Student: How does a binder cover an oily patch while also satisfying the charges and backbone groups around it? That is the problem at this site on MSS4, a guanine nucleotide exchange factor from Chironomini midges.

The target is: MEVKDFSNEITEDQKNRNKIRCQYCNCLILNSASAHYTDIVFSLPLVHQKRSKSIDDLDTEEFNQYWMIEDMYTFENIGFSNTVGDYKYLICADCEMGPFGYHDLKDKKCYLALKRVKYEN

The starting minibinder is: LNETEIEIMKYTVYLLLKKSKERGLSIDQAKSLFLRLVKEGKMGLSSEEDWEEFIKEGYLEEVIEAFENQ

Modelled complex:
Amino acid sequence: MEVKDFSNEITEDQKNRNKIRCQYCNCLILNSASAHYTDIVFSLPLVHQKRSKSIDDLDTEEFNQYWMIEDMYTFENIGFSNTVGDYKYLICADCEMGPFGYHDLKDKKCYLALKRVKYEN
Amino acid sequence: LNETEIEIMKYTVYLLLKKSKERGLSIDQAKSLFLRLVKEGKMGLSSEEDWEEFIKEGYLEEVIEAFENQ
Repeated sequence: MEVKDFSNEITEDQKNRNKIRCQYCNCLILNSASAHYTDIVFSLPLVHQKRSKSIDDLDTEEFNQYWMIEDMYTFENIGFSNTVGDYKYLICADCEMGPFGYHDLKDKKCYLALKRVKYEN
Repeated sequence: LNETEIEIMKYTVYLLLKKSKERGLSIDQAKSLFLRLVKEGKMGLSSEEDWEEFIKEGYLEEVIEAFENQ
């Protein structure tokens, strides 16, 4: 199974080379050079959930490549879910699709999965 | 409301003000839009009760003032 190669999207100083946009409505989420690439493992709920009886039963997908953002005002467009454990999930503020990532309440940083967003060409 | 929720709510208002300015709306028009969205349950994921506390504590006017002075 092929692993998607993001080397073209990561600068030598580990920042996003291109603008980052919502996969669904194409709104601008981040300008170029505004997020830092991070090798971190975290699982996000599926965008299209199977029917579930509780929030604790959400199906998830694991990711290992994230954009880290220290200040939420860096986002041109982002929304936050209600708190789930130590986290809030990140969604598109315009179309409400997601989650694209998570906000860690302990370190107060935001993380966007490289695979859950698209890039300006 | 805790400090984290207030911080996120301030960002959410800021984003509305920024987008409203880009659309040519006045601050008064943006405030009217905000209040309507709160009533309709469409202002982020915070409850109407939380938004009412946010307003009562003066945070809405705080964000507007900061936005106007940037």

Tutor: Every structure and outcome here comes from a computed assessment of the interface, not from measurement. The binder's first helix lies across target M72, Y73, I78 and F80, with target E76, K88 and D94 offering charges nearby. Mutations are always in the binder, and residues numbered above 70 belong to the target. Each design is made from, and compared with, the best so far, called the reference.

Student: In that helix, E7 rests against target M72. What does E7S do?

Tutor: The modelled interaction is essentially unchanged, so the reference stays. Serine only grazes M72 and Y73, suggesting that the glutamate's packing adds little.

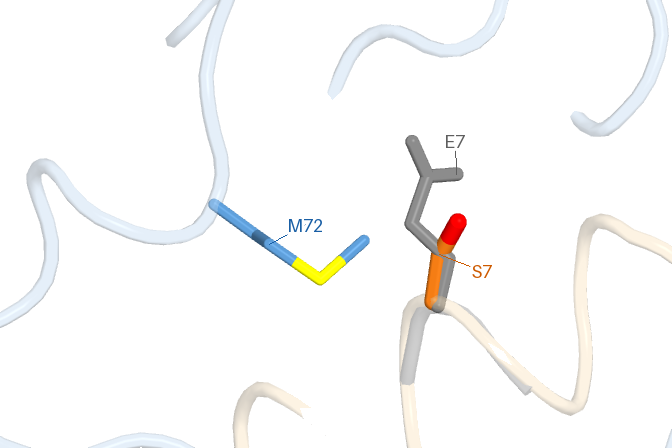
E7S beside target M72, with the old side chain gray, the new one orange and target residues blue. These views use one predicted model apiece and draw its polar contacts as dashes; the discussion ignores those that don't recur across predictions.

Student: Helix residue Y14 lies against target Y73, and loop residue L45 against S81. What about Y14K with L45A?

Tutor: This scores level with the reference and is not kept. K14 still meets Y73, while A45 makes backbone hydrogen bonds to F80 and K88. Binder E5 and S46 gain hydrogen bonds too, but Y11 loses its bond to the F75 backbone and L15 leaves N77. Gains and losses may cancel.

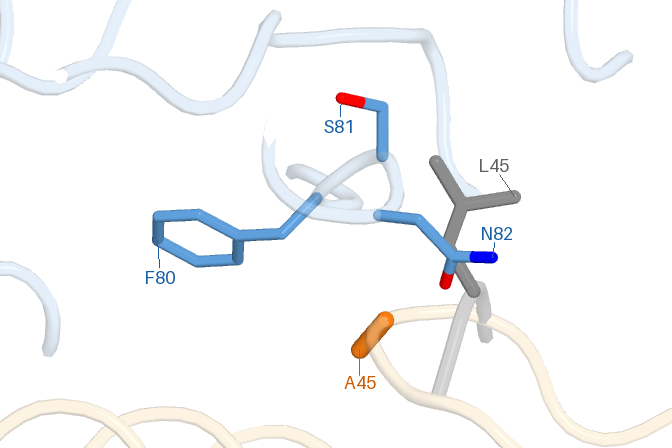
L45A near target F80, S81 and N82, with the old binder laid onto the new pose.

Student: K10 only brushes target Y73, next to Y14. Suppose K10Y accompanies Y14M?

Tutor: The modelled interaction gets much weaker. Y10 remains marginal, and M14 has no lasting contact. Uncovering Y73 may be costly, though either mutation could be responsible.

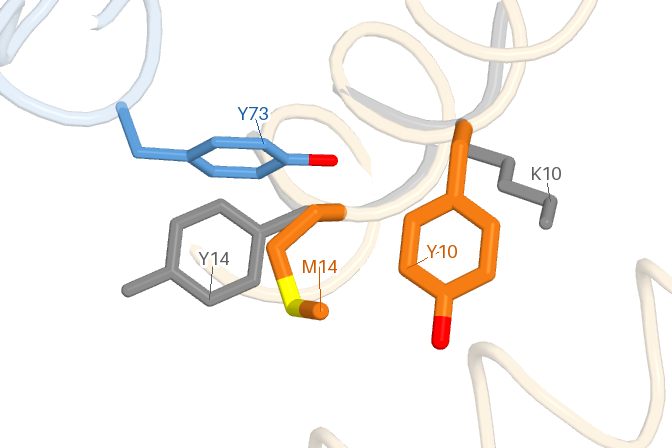
Y14M and K10Y around target Y73.

Student: T4 grazes target L105, and E5 forms a salt bridge with K88. How do T4N and E5D fare?

Tutor: They make no real difference. N4 hydrogen-bonds to H103 and leans on L105, and the shorter D5 keeps the bridge. Added contacts need not improve a prediction.

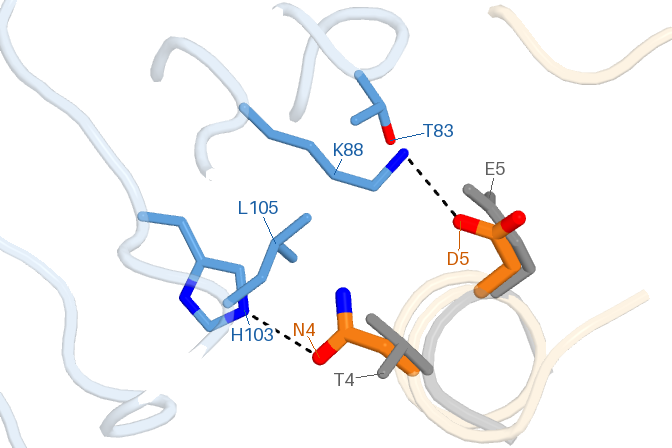
T4N and E5D among target T83, K88, H103 and L105.

Student: I8 sits against target M72, F80 and K88. What if I8V is paired with T4A, beside L105?

Tutor: That design scores above the reference and replaces it. A4 still grazes L105, V8 packs against F80 and K88, and E5 gains a hydrogen bond to T83. Smaller side chains may let the helix settle better, but the credit belongs to the pair.

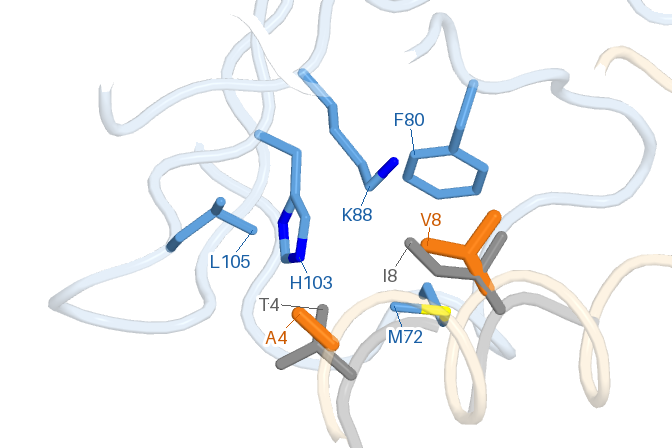
I8V and T4A facing target M72, F80, K88, H103 and L105.

Student: With V8 now on target F80 and K88, what does V8L do?

Tutor: It scores far below the reference, although leucine also reaches M72 and H103. Its extra bulk and different branching probably suit this space poorly.

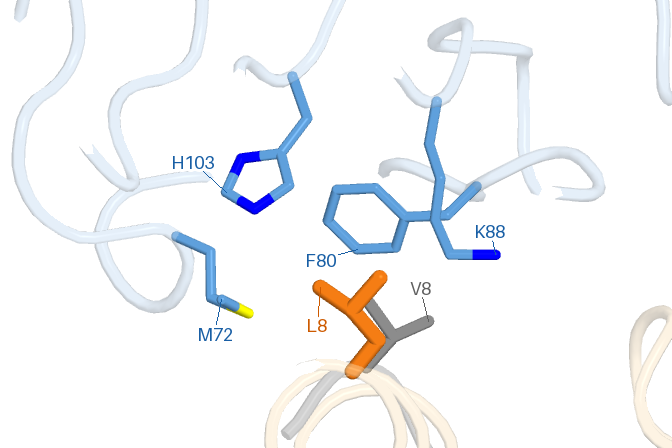
V8L against target M72, F80, K88 and H103.

Student: L15 rests on target N77, and K10 skims Y73. How about K10E with L15M?

Tutor: The modelled interaction weakens sharply. E10 stays peripheral, and M15 merely brushes E76. Binder E7 gains a salt bridge to K108 and L45 moves from S81 to F80, but Y11 loses its hydrogen bonds to the F75 and I78 backbone. That suggests a shifted helix, with neither mutation singled out.

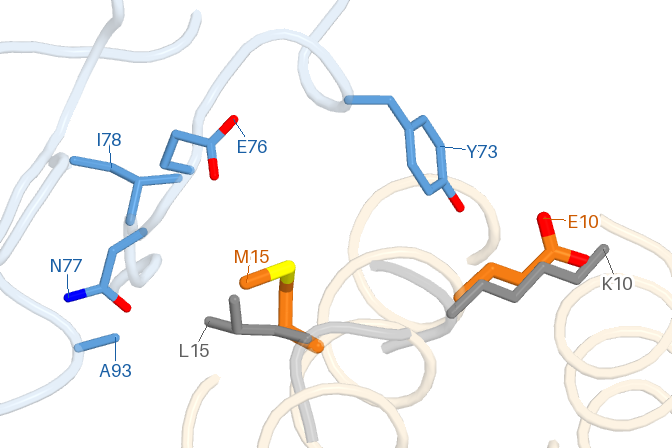
L15M and K10E near target Y73, E76, N77, I78 and A93.

Student: And L15A with L45E, changing the residues on target N77 and S81?

Tutor: This falls well below the reference. E45 keeps S81 and gains a backbone hydrogen bond with N82, but A15 loses steady contact and Y11 loses its bond to I78. Leucine 15 may help position the helix, although the new loop charge could also hurt.

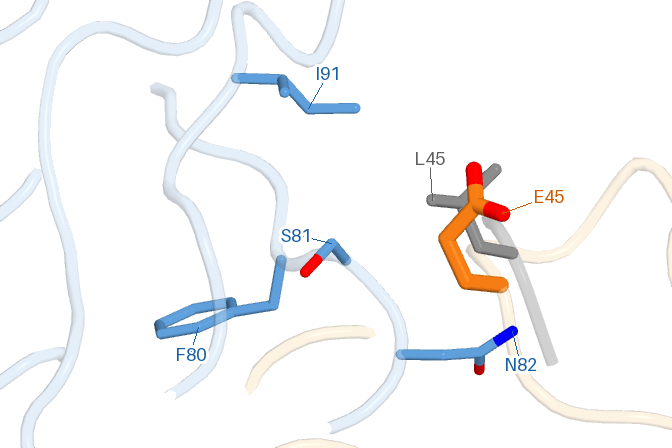
L45E beside target F80, S81, N82 and I91.

Student: E5 engages target T83 and K88, while K10 just reaches Y73. What follows from E5K and K10R?

Tutor: A much weaker modelled interaction. R10 remains at the margin, and K5 finds no stable partner. Putting a positive charge where an acid paired with K88 is the likely problem.

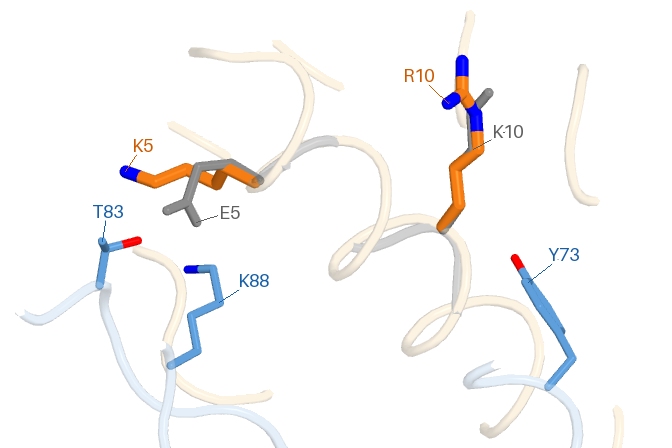
E5K and K10R with target Y73, T83 and K88.

Student: What if E5K, at the T83 and K88 contact, comes with L45D, at target S81?

Tutor: The design scores far lower than the reference. K5 is again unpartnered. D45 takes up a salt bridge with K88, touches S81 and hydrogen-bonds to the N82 backbone, while L15 leaves N77. Supplying the acid from the loop apparently cannot make up for the losses.

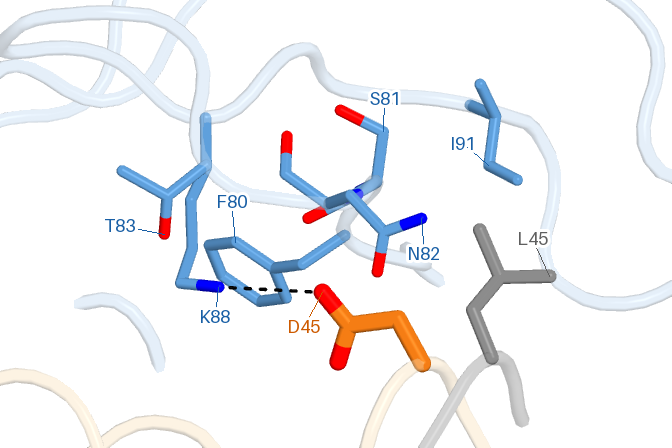
L45D among target F80, S81, N82, T83, K88 and I91.

Student: Consider E5D with V8I, where E5 holds target T83 and K88, and V8 meets F80 and K88.

Tutor: The modelled interaction gets weaker. D5 retains the salt bridge but loses T83, and I8 adds M72. The result fits a preference for valine, though the shorter acid may contribute.

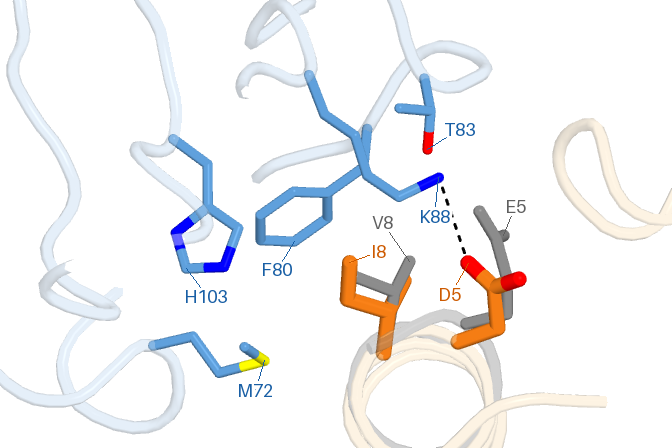
V8I and E5D near target M72, F80, T83, K88 and H103.

Student: What does K10R do alone, given that K10 hardly meets target Y73?

Tutor: The design ties with the reference, which stays. Arginine is just as peripheral. This points to E5K as the cause of the large drop when those two were combined.

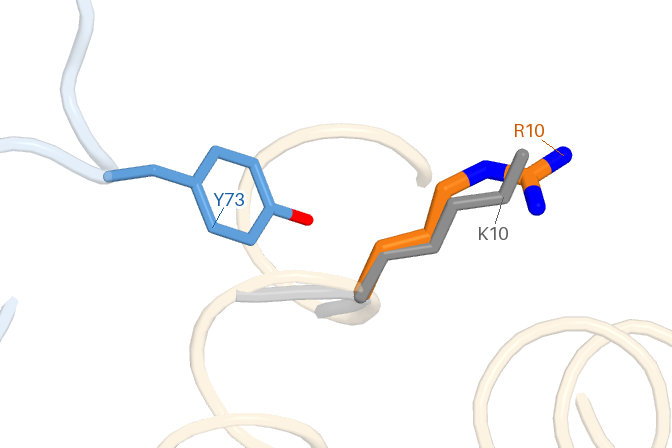
K10R beside target Y73.

Student: E22, further along the first helix, has no lasting target contact. What about E22K?

Tutor: The modelled interaction holds steady. K22 makes no lasting contact either, so this charge reversal is probably too remote to matter.

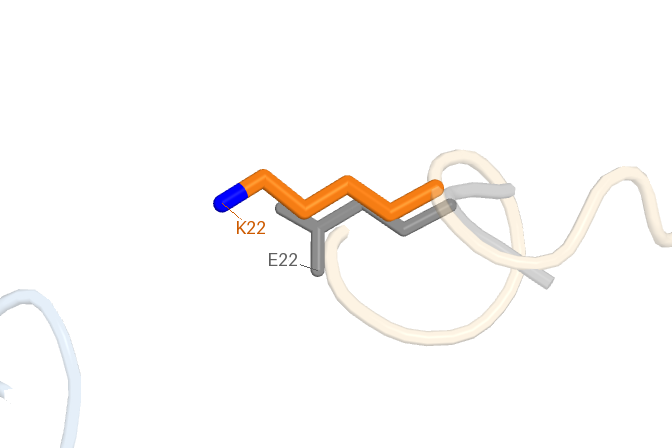
E22K, with no target residue close enough to draw.

Student: L45 still lies on target S81. How does L45A fare by itself?

Tutor: The modelled interaction gets stronger, and this becomes the reference. A45 packs against F80, pairs with its backbone and makes a backbone hydrogen bond to K88. Removing bulk seems to let the loop's main chain approach. Earlier, Y14K or the different residues at positions 4 and 8 may have masked that benefit.

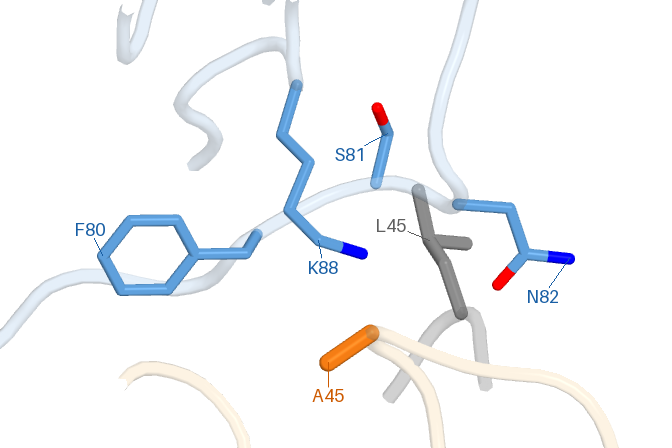
L45A near target F80, S81, N82 and K88, with the old binder laid onto the new pose.

Student: E5 still binds target T83 and K88 in the model, and E7 now skims M72 and Y73. What about E5K with E7K?

Tutor: It scores below the reference. K7 rests on M72, but K5 only grazes T83 and loses the salt bridge. Every design containing E5K fares worse, consistent with K88 favoring an acid there.

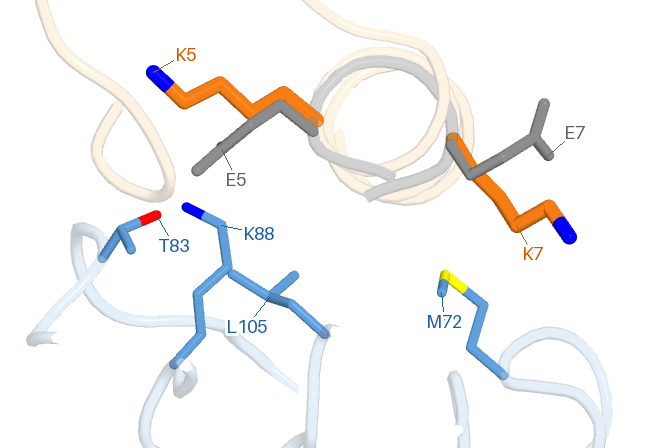
E5K and E7K near target M72, T83, K88 and L105.

Student: S32, in the second helix, has no steady contact with the target. And S32A?

Tutor: There is no appreciable change, and it is not kept. Alanine also stays clear of the interface, which probably explains the indifference.

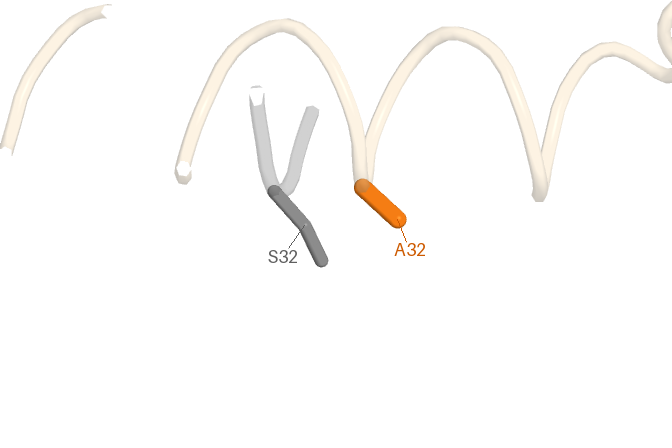
S32A, with no target residue near enough to show.

Student: V8 touches target M72, F80 and K88. Y11 contacts M72, Y73, I78 and F80, and hydrogen-bonds with Y73 and the F75 and I78 backbone. What do V8Q and Y11L do?

Tutor: The design scores far below the reference, and its placement is too uncertain to describe contacts. Glutamine brings polarity to an oily spot, and leucine lacks tyrosine's ring and hydroxyl. Either could undermine the interface.

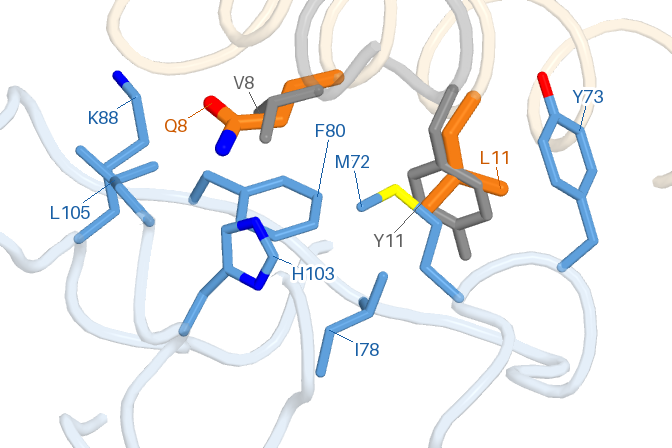
Y11L and V8Q with target M72, Y73, I78, F80, K88, H103 and L105.

Student: Which design comes out best overall?

Tutor: The one carrying T4A, I8V and L45A. It scores far above the start, with a confidently predicted interface.

Its sequence is: LNEAEIEVMKYTVYLLLKKSKERGLSIDQAKSLFLRLVKEGKMGASSEEDWEEFIKEGYLEEVIEAFENQ

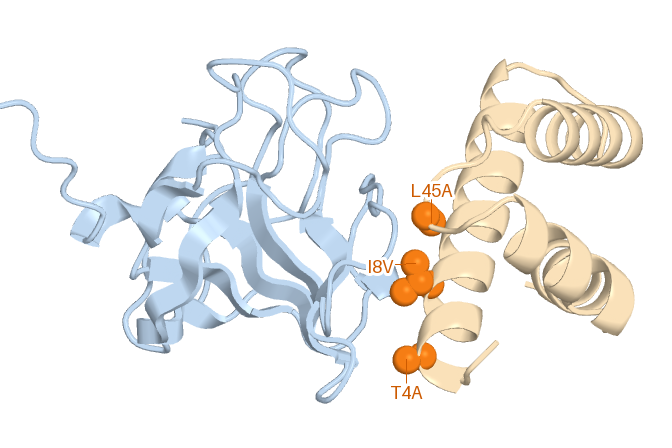
The final complex, with the target pale blue, the binder pale orange and side chains differing from the start as orange spheres.

Student: So what does this target want from a binder?

Tutor: The predictions favor a helix centered on Y11, whose ring covers the oily patch while its hydroxyl can bond to target backbone, although Y11 is never changed alone. Beside it they favor compact valine at position 8, against target F80, and an acid at position 5, preferably glutamate, reaching K88 and T83. Small alanine suits position 45, letting the loop pair with the F80 backbone while binder S46 bonds to N82.

The best design also has A4 on target L105, Y14 on Y73 and L15 on N77, though their separate contributions are unresolved. Binder K18 and K19 form salt bridges with target E76 and D94, but are never varied. Positions 7, 10, 22 and 32 tolerate the single mutations tried. The predictions argue against leucine at position 8, lysine at position 5, and combinations that put an acid at position 45 or disturb the hydrogen bonds of Y11.